# Nanobody variants against a lipocalin-like domain-containing protein

The target was a lipocalin-like domain-containing protein from Gammaproteobacteria.

Target sequence: MRNKILSLLIAAFATFSVSAQSPVDGVWNFSMSSPMGAVSAIVTMKTDAGVLTGEFDLGGGRTWIIENGTVDGNTIGFDINRDGSSMTYVMSAEVSGDSIDGVAAAMGTTADWSMERGN

Starting nanobody, numbered sequentially along the chain: QWQLVESGGGLVQAGGSLRLSCTASGFTFSKAVLGWYRQTAGNEREWVAFILIGGITDYADSVKGRFTISRDNAKNTVYLQMNSLKPEDTAVYYCAATRIGEANKKHWGQGTPVTVSS

This is the structural model for those sequences.
């Protein structure tokens, strides 16, 4: 029996569990303060094979959809299109346990934001 | 103390290319948002491009498709590749860095002049 290849493939399949739950999956409480005002939302995020999806629930029937989302280790990046499609926030952040600290960038300005894991 | 030093500016014919570099010291480069701005005499600085932590980029409409921002965290360097240059791209170009937690506080280089002749 010369089927050494099958044993290697089983070991290689064990390494493909990269899509296991990432540190960002779940529900988060989002806040961002700027001179233009404060934004709060409940954010739901899910990761599949390094692709981040999710949405911001701002209340009152308003949602923002996560687009072009990525996760690489503890670093995440994504786009947010606000209500209408004319303005995009470009977002990046680092995850540390139950906290995320990030920056939003749009049209030459930046603002800090954070998330805390929800219950 | 943060230090940012730009280089690569100069004189170039319209339609030509230049690559600007900005080398940083005195901070954790990989955790900074980097940007390029430009300024002509008598005007405010105009935003050109951002590159965020993790490599996500954004551009002003006036340079999309012609300029590319990139970063090399191992060399503490951010780049601006400028192609298809036009006389209206003539300016002093500045790099800027912003730390997470201090988004309202930019650190600036001294600038590198770029002249695009027609």
């Amino acid at each position: 029996m010369r089927n050494k290849i099958l044993s290697l493939l089983i070991a290689a399949f064990a390494t493909f569990s990269v899509s296991a739950q990432s540190p960002v999956d779940g529900v988060w409480n989002f806040s961002m303060s700027s001179p233009m005002g404060a934004v709060s939302a409940i954010v739901t995020m899910k990761t599949d094979a390094g692709v981040l999806t999710g949405e911001f629930d701002l209340g009152g029937g308003r949602t923002w959809i996560i687009e072009n989302g990525t996760v690489d280790g503890n670093t995440i990046g994504f786009d947010i299109n606000r209500d209408g499609s004319s303005m995009t926030y470009v977002m990046s952040a680092e995850v540390s346990g139950d906290s995320i600290d990030g920056v939003a960038a749009a049209m030459g300005t930046t603002a800090d934001w954070s998330m805390e894991r929800g219950n | 103390q943060w230090q940012l030093v730009e280089s690569g500016g100069g004189l170039v014919q319209a339609g030509g290319s230049l690559r600007l570099s900005c080398t940083a010291s005195g901070f954790t480069f990989s955790k900074a948002v980097l940007g390029w701005y430009r300024q002509t005499a008598g005007n405010e600085r105009e935003w050109v491009a951002f590159i965020l932590i993790g490599g996500i980029t954004d551009y002003a409409d006036s340079v999309k498709g012609r300029f590319t921002i990139s970063r090399d965290n191992a060399k503490n360097t951010v780049y601006l590749q400028m192609n298809s240059l036009k006389p209206e791209d003539t300016a002093v170009y500045y790099c800027a860095a912003t730390r997470i937690g201090e988004a309202n506080k930019k650190h600036w280089g001294q600038g590198t002049p770029v002249t695009v002749s027609s």

Every structure and every effect on binding described here was computed, not measured.

## Step 1: F50Y

F50Y ranked far worse than the starting design, which remained the reference. In the binder's CDR2, F50 lay against target A105, G108 and T110; with tyrosine, no reliable binding geometry emerged. A ring this close to the target's backbone may have had no room for an added hydroxyl.

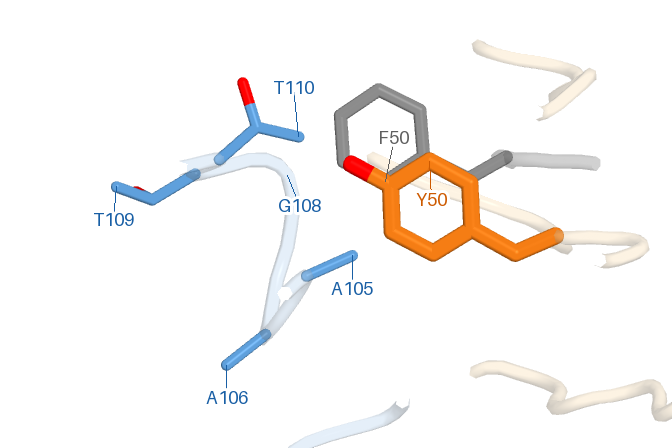
F50Y beside target A105, G108 and T110, with the old side chain gray, the new one orange and target residues blue. The close-ups each come from a single predicted structure, whose polar contacts are dashed; some don't hold up in repeat predictions, and the text doesn't count them.

## Step 2: I100F

I100F was predicted to bind more weakly and was dropped. The CDR3 isoleucine had rested against target D101, whereas the phenylalanine variant could not be placed with confidence. A broad, nonpolar ring perhaps fitted poorly beside this acidic residue.

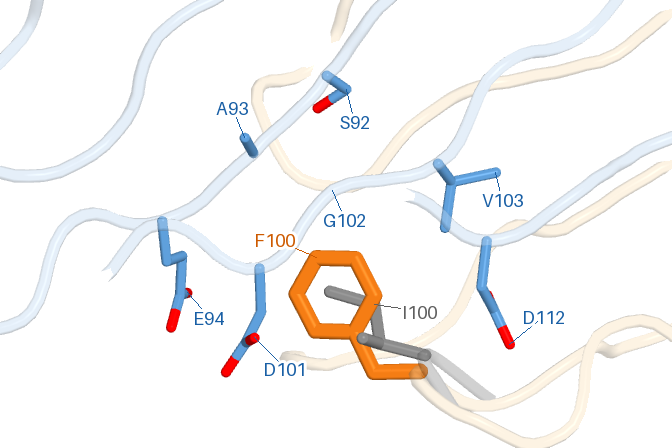
I100F near target E94, D101, G102 and V103.

## Step 3: D58T+N104G

D58T+N104G left the ranking about level, and the reference stood. In CDR2, threonine 58 met target V90 just as aspartate had. In CDR3, N104 had only grazed target T110, and glycine made no lasting contact. The mutations could have been individually neutral or could have offset each other.

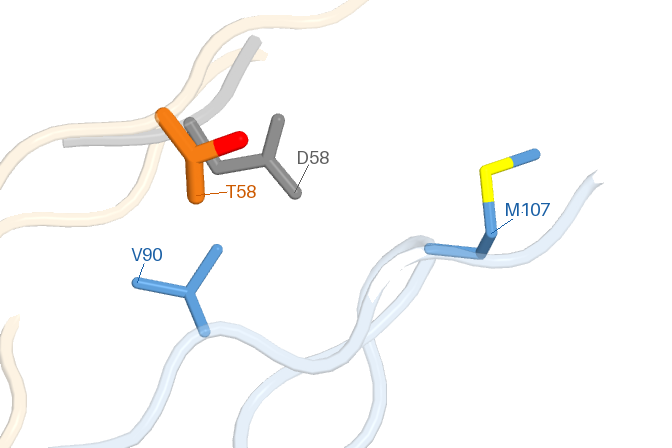
D58T beside target V90 and M107.

## Step 4: I56S

With I56S, the modelled interface deteriorated sharply, and the mutation was discarded. I56 in CDR2 had covered target G77 and V90, but the serine variant had no dependable pose. Serine was probably too short to cover that patch or to reach a compensating partner.

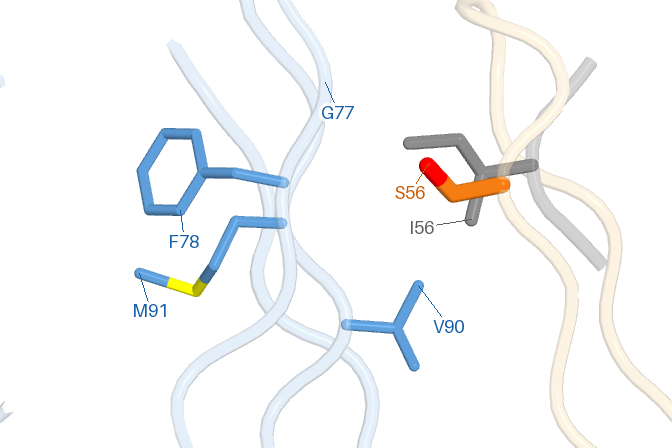
I56S near target G77, F78, V90 and M91.

## Step 5: V33K

V33K ranked worse and was not kept. The CDR1 valine had made a hydrophobic contact with target V103; with lysine, the binder's placement became uncertain. A long, charged side chain likely suited this compact, nonpolar contact poorly.

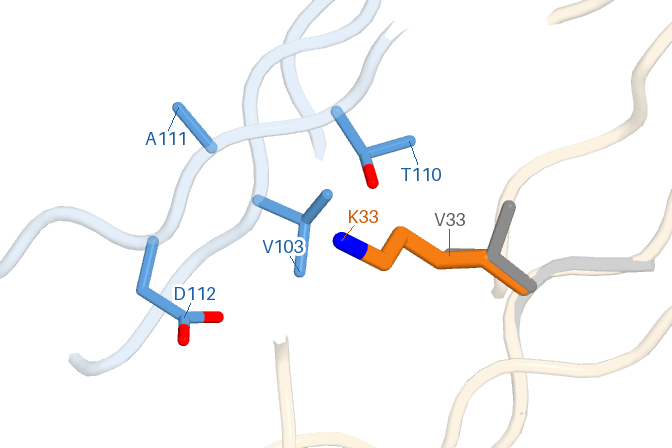
V33K, laid onto the earlier design's pose, near target V103, T110, A111 and D112.

## Step 6: L52W

Predicted binding was much weaker with L52W, so leucine stayed. From CDR2, L52 had nestled against V90, M91, S92 and A105 on the target's strands. The tryptophan variant yielded no trustworthy complex, suggesting that its double ring exceeded the space available.

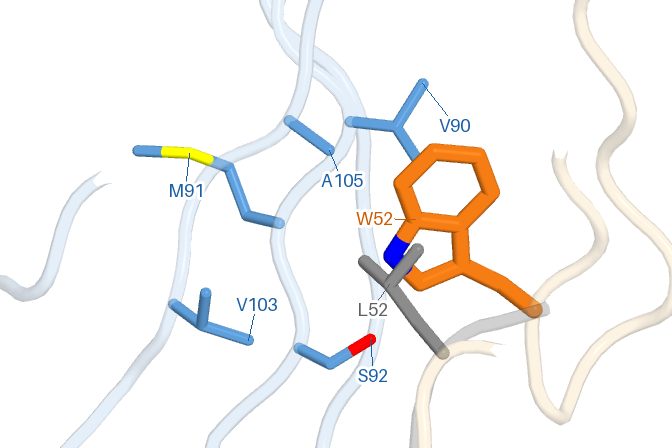
L52W among target V90, M91, S92 and A105.

## Step 7: K106F

K106F ranked far better and became the reference. The CDR3 lysine had brushed target G108 and T110, and phenylalanine only skimmed T110, so direct contacts did not explain the gain. Elsewhere, binder I56 gained contact with target F78, and binder A103 with target V103 and D112. The ring may have acted indirectly, by settling CDR3 into a better-fitting shape.

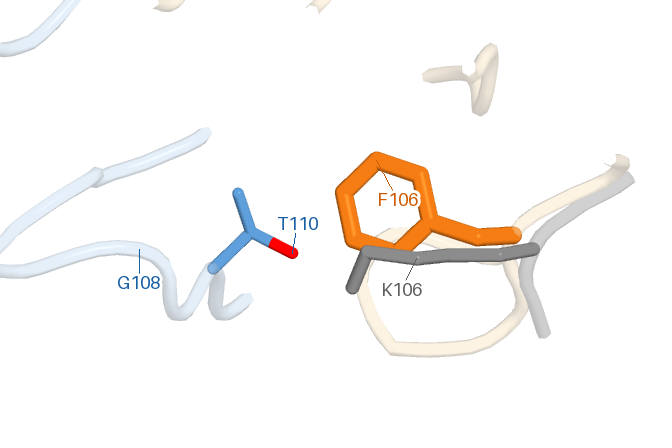
K106F near target G108 and T110.

## Step 8: R99I

R99I was predicted to bind more weakly than the new reference and was set aside. Arginine and isoleucine at this CDR3 position both made only glancing contact with target D112, which left the decline unexplained.

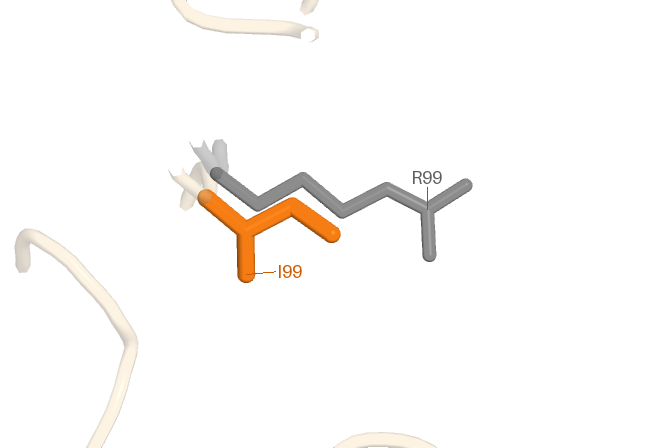
R99I, with no target residue close enough to be drawn.

## Step 9: L52N+G101H

The modelled interface deteriorated with L52N+G101H, and neither mutation was retained. Binder N52 still met target V90 and hydrogen-bonded to the M91 backbone, but lacked leucine's wider packing. Binder H101 kept its backbone bond to target D112 and added packing and a hydrogen bond with target D101.

Binder I53 and I56 gained contacts, while V33 lost target V103, F50 lost target T110, and E102 lost its backbone bond to target D112. The new polar bonds apparently did not repay the lost packing, although the pairing left the responsible mutation uncertain.

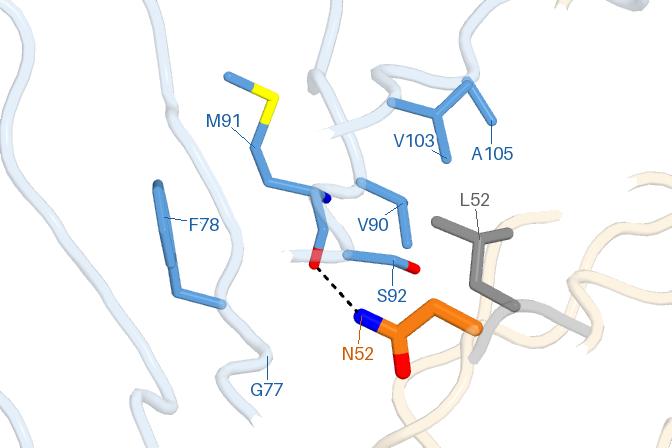
L52N among target V90, M91, S92 and A105.

## Step 10: F50V+A103V

F50V+A103V ranked far worse, leaving the reference unchanged. Binder V50 scarcely reached target A105 and gave up the ring's contacts with G108 and T110, whereas binder V103 preserved all of alanine's contacts. Framework Y37 lost its hydrogen bond to the target's G108 backbone, binder L52 shifted from target A105 to V103, and binder I53 gained target A93 and E94. Removal of the ring seemed the likelier cause, but was not tested alone.

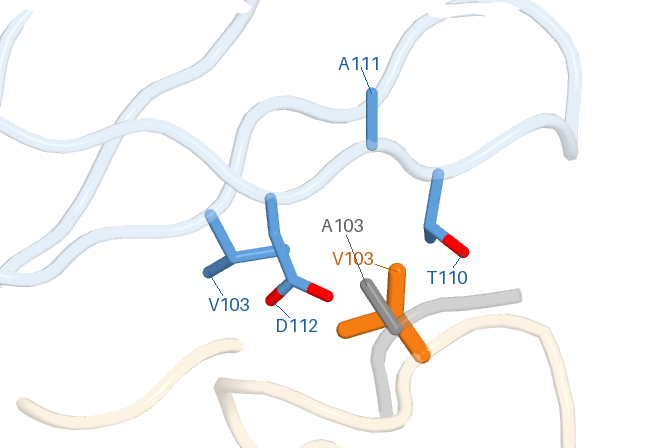
Binder A103V beside target V103, T110, A111 and D112.

## Step 11: D58T

On its own, D58T was predicted to bind more tightly and joined K106F in the reference. Both side chains lay against target V90, but threonine offered a methyl group and no charge, plausibly a better match for valine. The level result in step 3 could have reflected a cost of N104G or the absence of K106F.

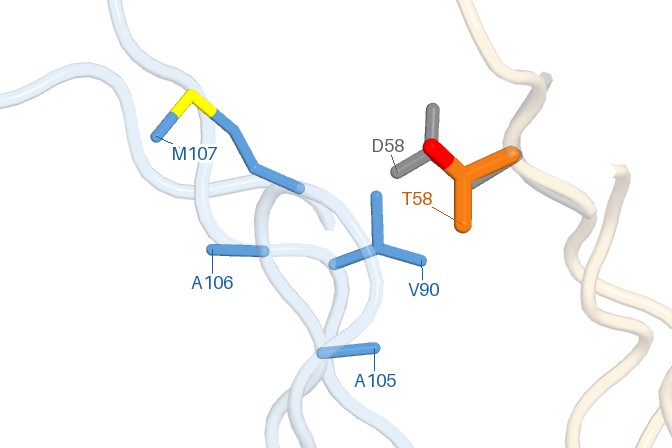
D58T near target V90, A105 and M107.

## Step 12: I53Q+G101I

I53Q+G101I was predicted to bind far more weakly and was rejected. Both original residues had formed backbone hydrogen bonds, binder I53 to target S92 and binder G101 to target D112. The variant found no convincing pose. A branched residue in place of glycine might have strained CDR3, but I53Q could equally have been responsible.

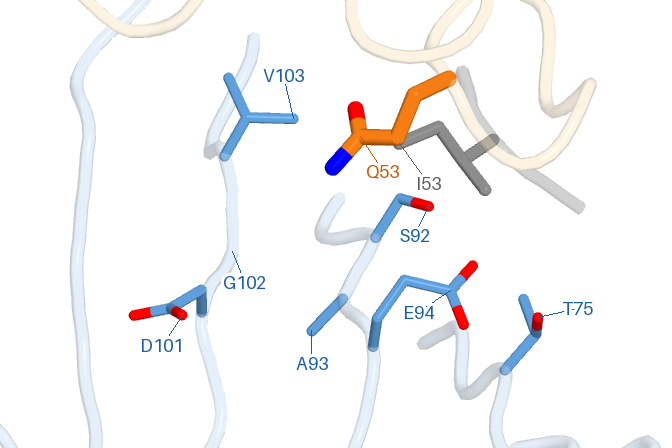
I53Q near target T75, S92, A93 and E94.

## Step 13: G54A+I56N

With G54A+I56N, the modelled interface improved, and both mutations entered the reference. Binder G54 had only brushed target T75; alanine also made light contact with T70, I76, G77 and S92. Binder N56 gave up target G77 and F78, kept V90 and hydrogen-bonded to the M91 backbone, while binder I100 gained target E94. Asparagine may have reached a partner that the shorter serine could not, though neither mutation could be credited separately.

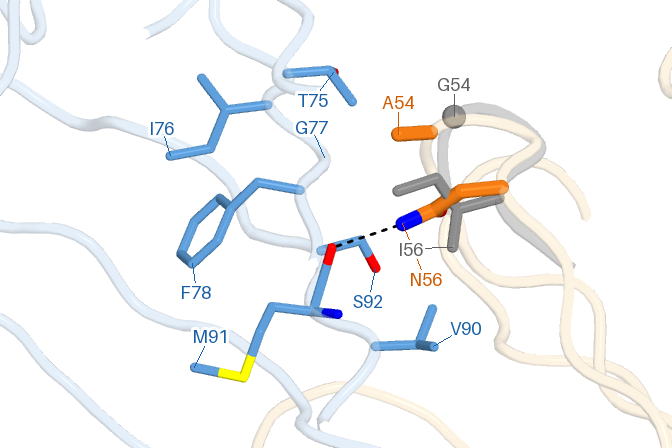
G54A+I56N near target T75, G77, V90, M91 and S92.

## Step 14: A54N

A54N ranked worse, so alanine was retained. Asparagine pressed more firmly against target G77 and S92 than alanine had. However, binder K31 lost its packing and salt bridge with target E94, and binder N56 lost target V90. The larger side chain may have nudged the binder away from those contacts.

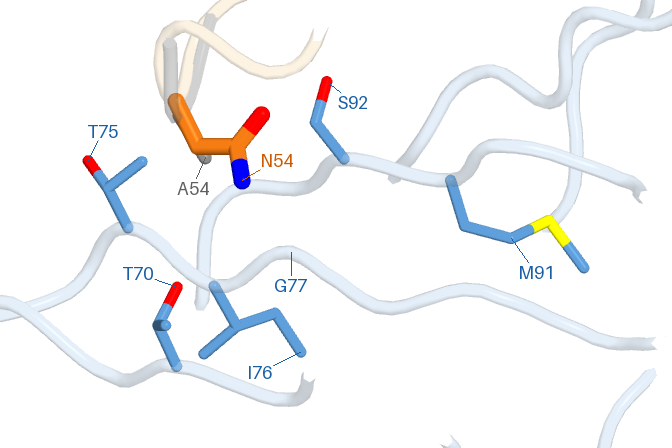
A54N beside target T70, T75, G77 and S92.

## Step 15: L34M+E102N

Predicted binding was essentially unchanged by L34M+E102N, and the pair was not adopted. Neither leucine nor methionine at CDR1 position 34 engaged the target consistently. Binder N102 kept glutamate's backbone hydrogen bond to target D112, an interaction that apparently did not need the acidic side chain.

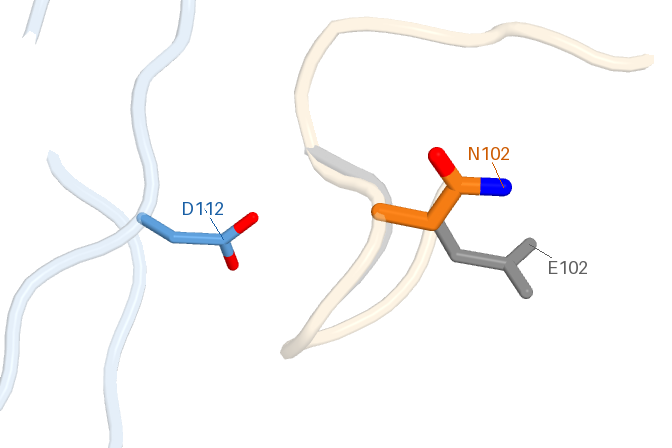
E102N beside target D112.

## Step 16: G101K

G101K ranked about the same as the reference, which kept glycine. Lysine preserved the backbone bond to target D112 and added packing and a salt bridge with target D101. The cost of ordering and partly desolvating lysine may have cancelled that attraction.

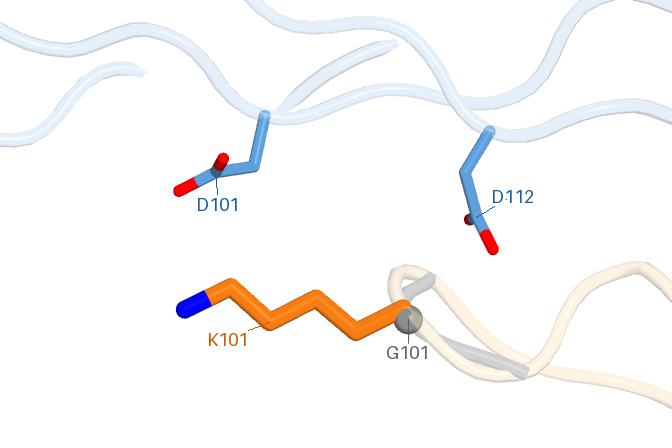
Binder G101K beside target D101 and D112.

## Step 17: I100H

I100H made no clear difference to the ranking and was not carried forward. Isoleucine had contacted target E94, D101, G102 and V103; histidine met D101, G102 and D112 and hydrogen-bonded to the G102 backbone. Meanwhile, binder E102 and A103 lost their backbone bonds to target D112, and A103 lost target V103. These gains and losses seemed to balance.

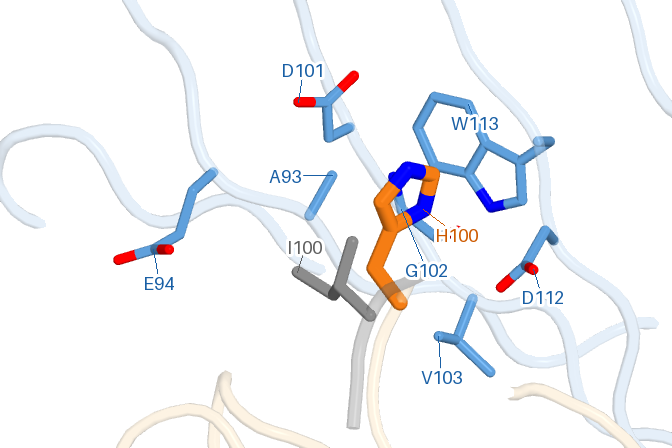
I100H near target E94, D101, G102, V103 and D112.

## The final design and what the predictions favor

The best design was the reference from step 13, carrying G54A+I56N+D58T+K106F. It ranked far better than the start, and its interface was modelled with confidence.

Final sequence: QWQLVESGGGLVQAGGSLRLSCTASGFTFSKAVLGWYRQTAGNEREWVAFILIAGNTTYADSVKGRFTISRDNAKNTVYLQMNSLKPEDTAVYYCAATRIGEANKFHWGQGTPVTVSS

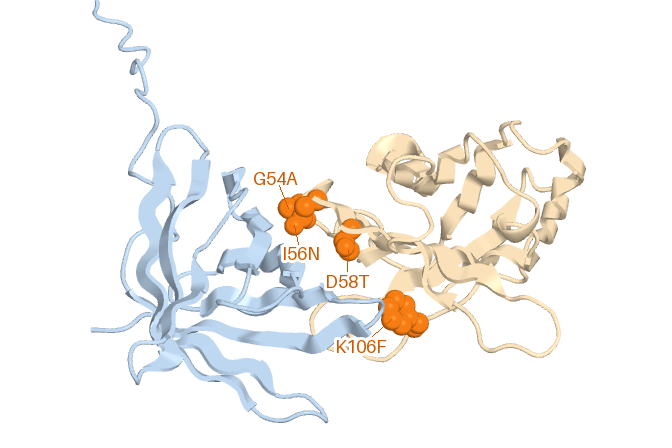
The final complex, with the target pale blue, the binder pale orange and side chains that differ from the start as orange spheres.

The predictions favor a binder that fits closely against the target's strands, with phenylalanine at binder position 50 over target A105, G108 and T110, leucine at 52 against target V90 to S92, and valine at 33 against target V103. Around these, they favor uncharged threonine at 58, and a small alanine at 54 paired with a hydrogen-bonding asparagine at 56. Binder K31 paired with target E94, and framework Y37 and W47 met the target loop around G108, although these three were never varied.

In CDR3, the predictions favor phenylalanine at 106 and arginine at 99 despite their slight contacts, and accept isoleucine or histidine at 100. Binder residues 101 to 103 held target T110 and D112 through backbone hydrogen bonds, and an added salt bridge there brought no predicted gain. The changes to avoid, by these predictions, are extra bulk at binder positions 50, 52 and 54, lysine at 33, serine at 56 and phenylalanine at 100. Giving up packing at 50 or 52 also appears unfavorable, as does I53Q+G101I, though that evidence came only from paired mutations.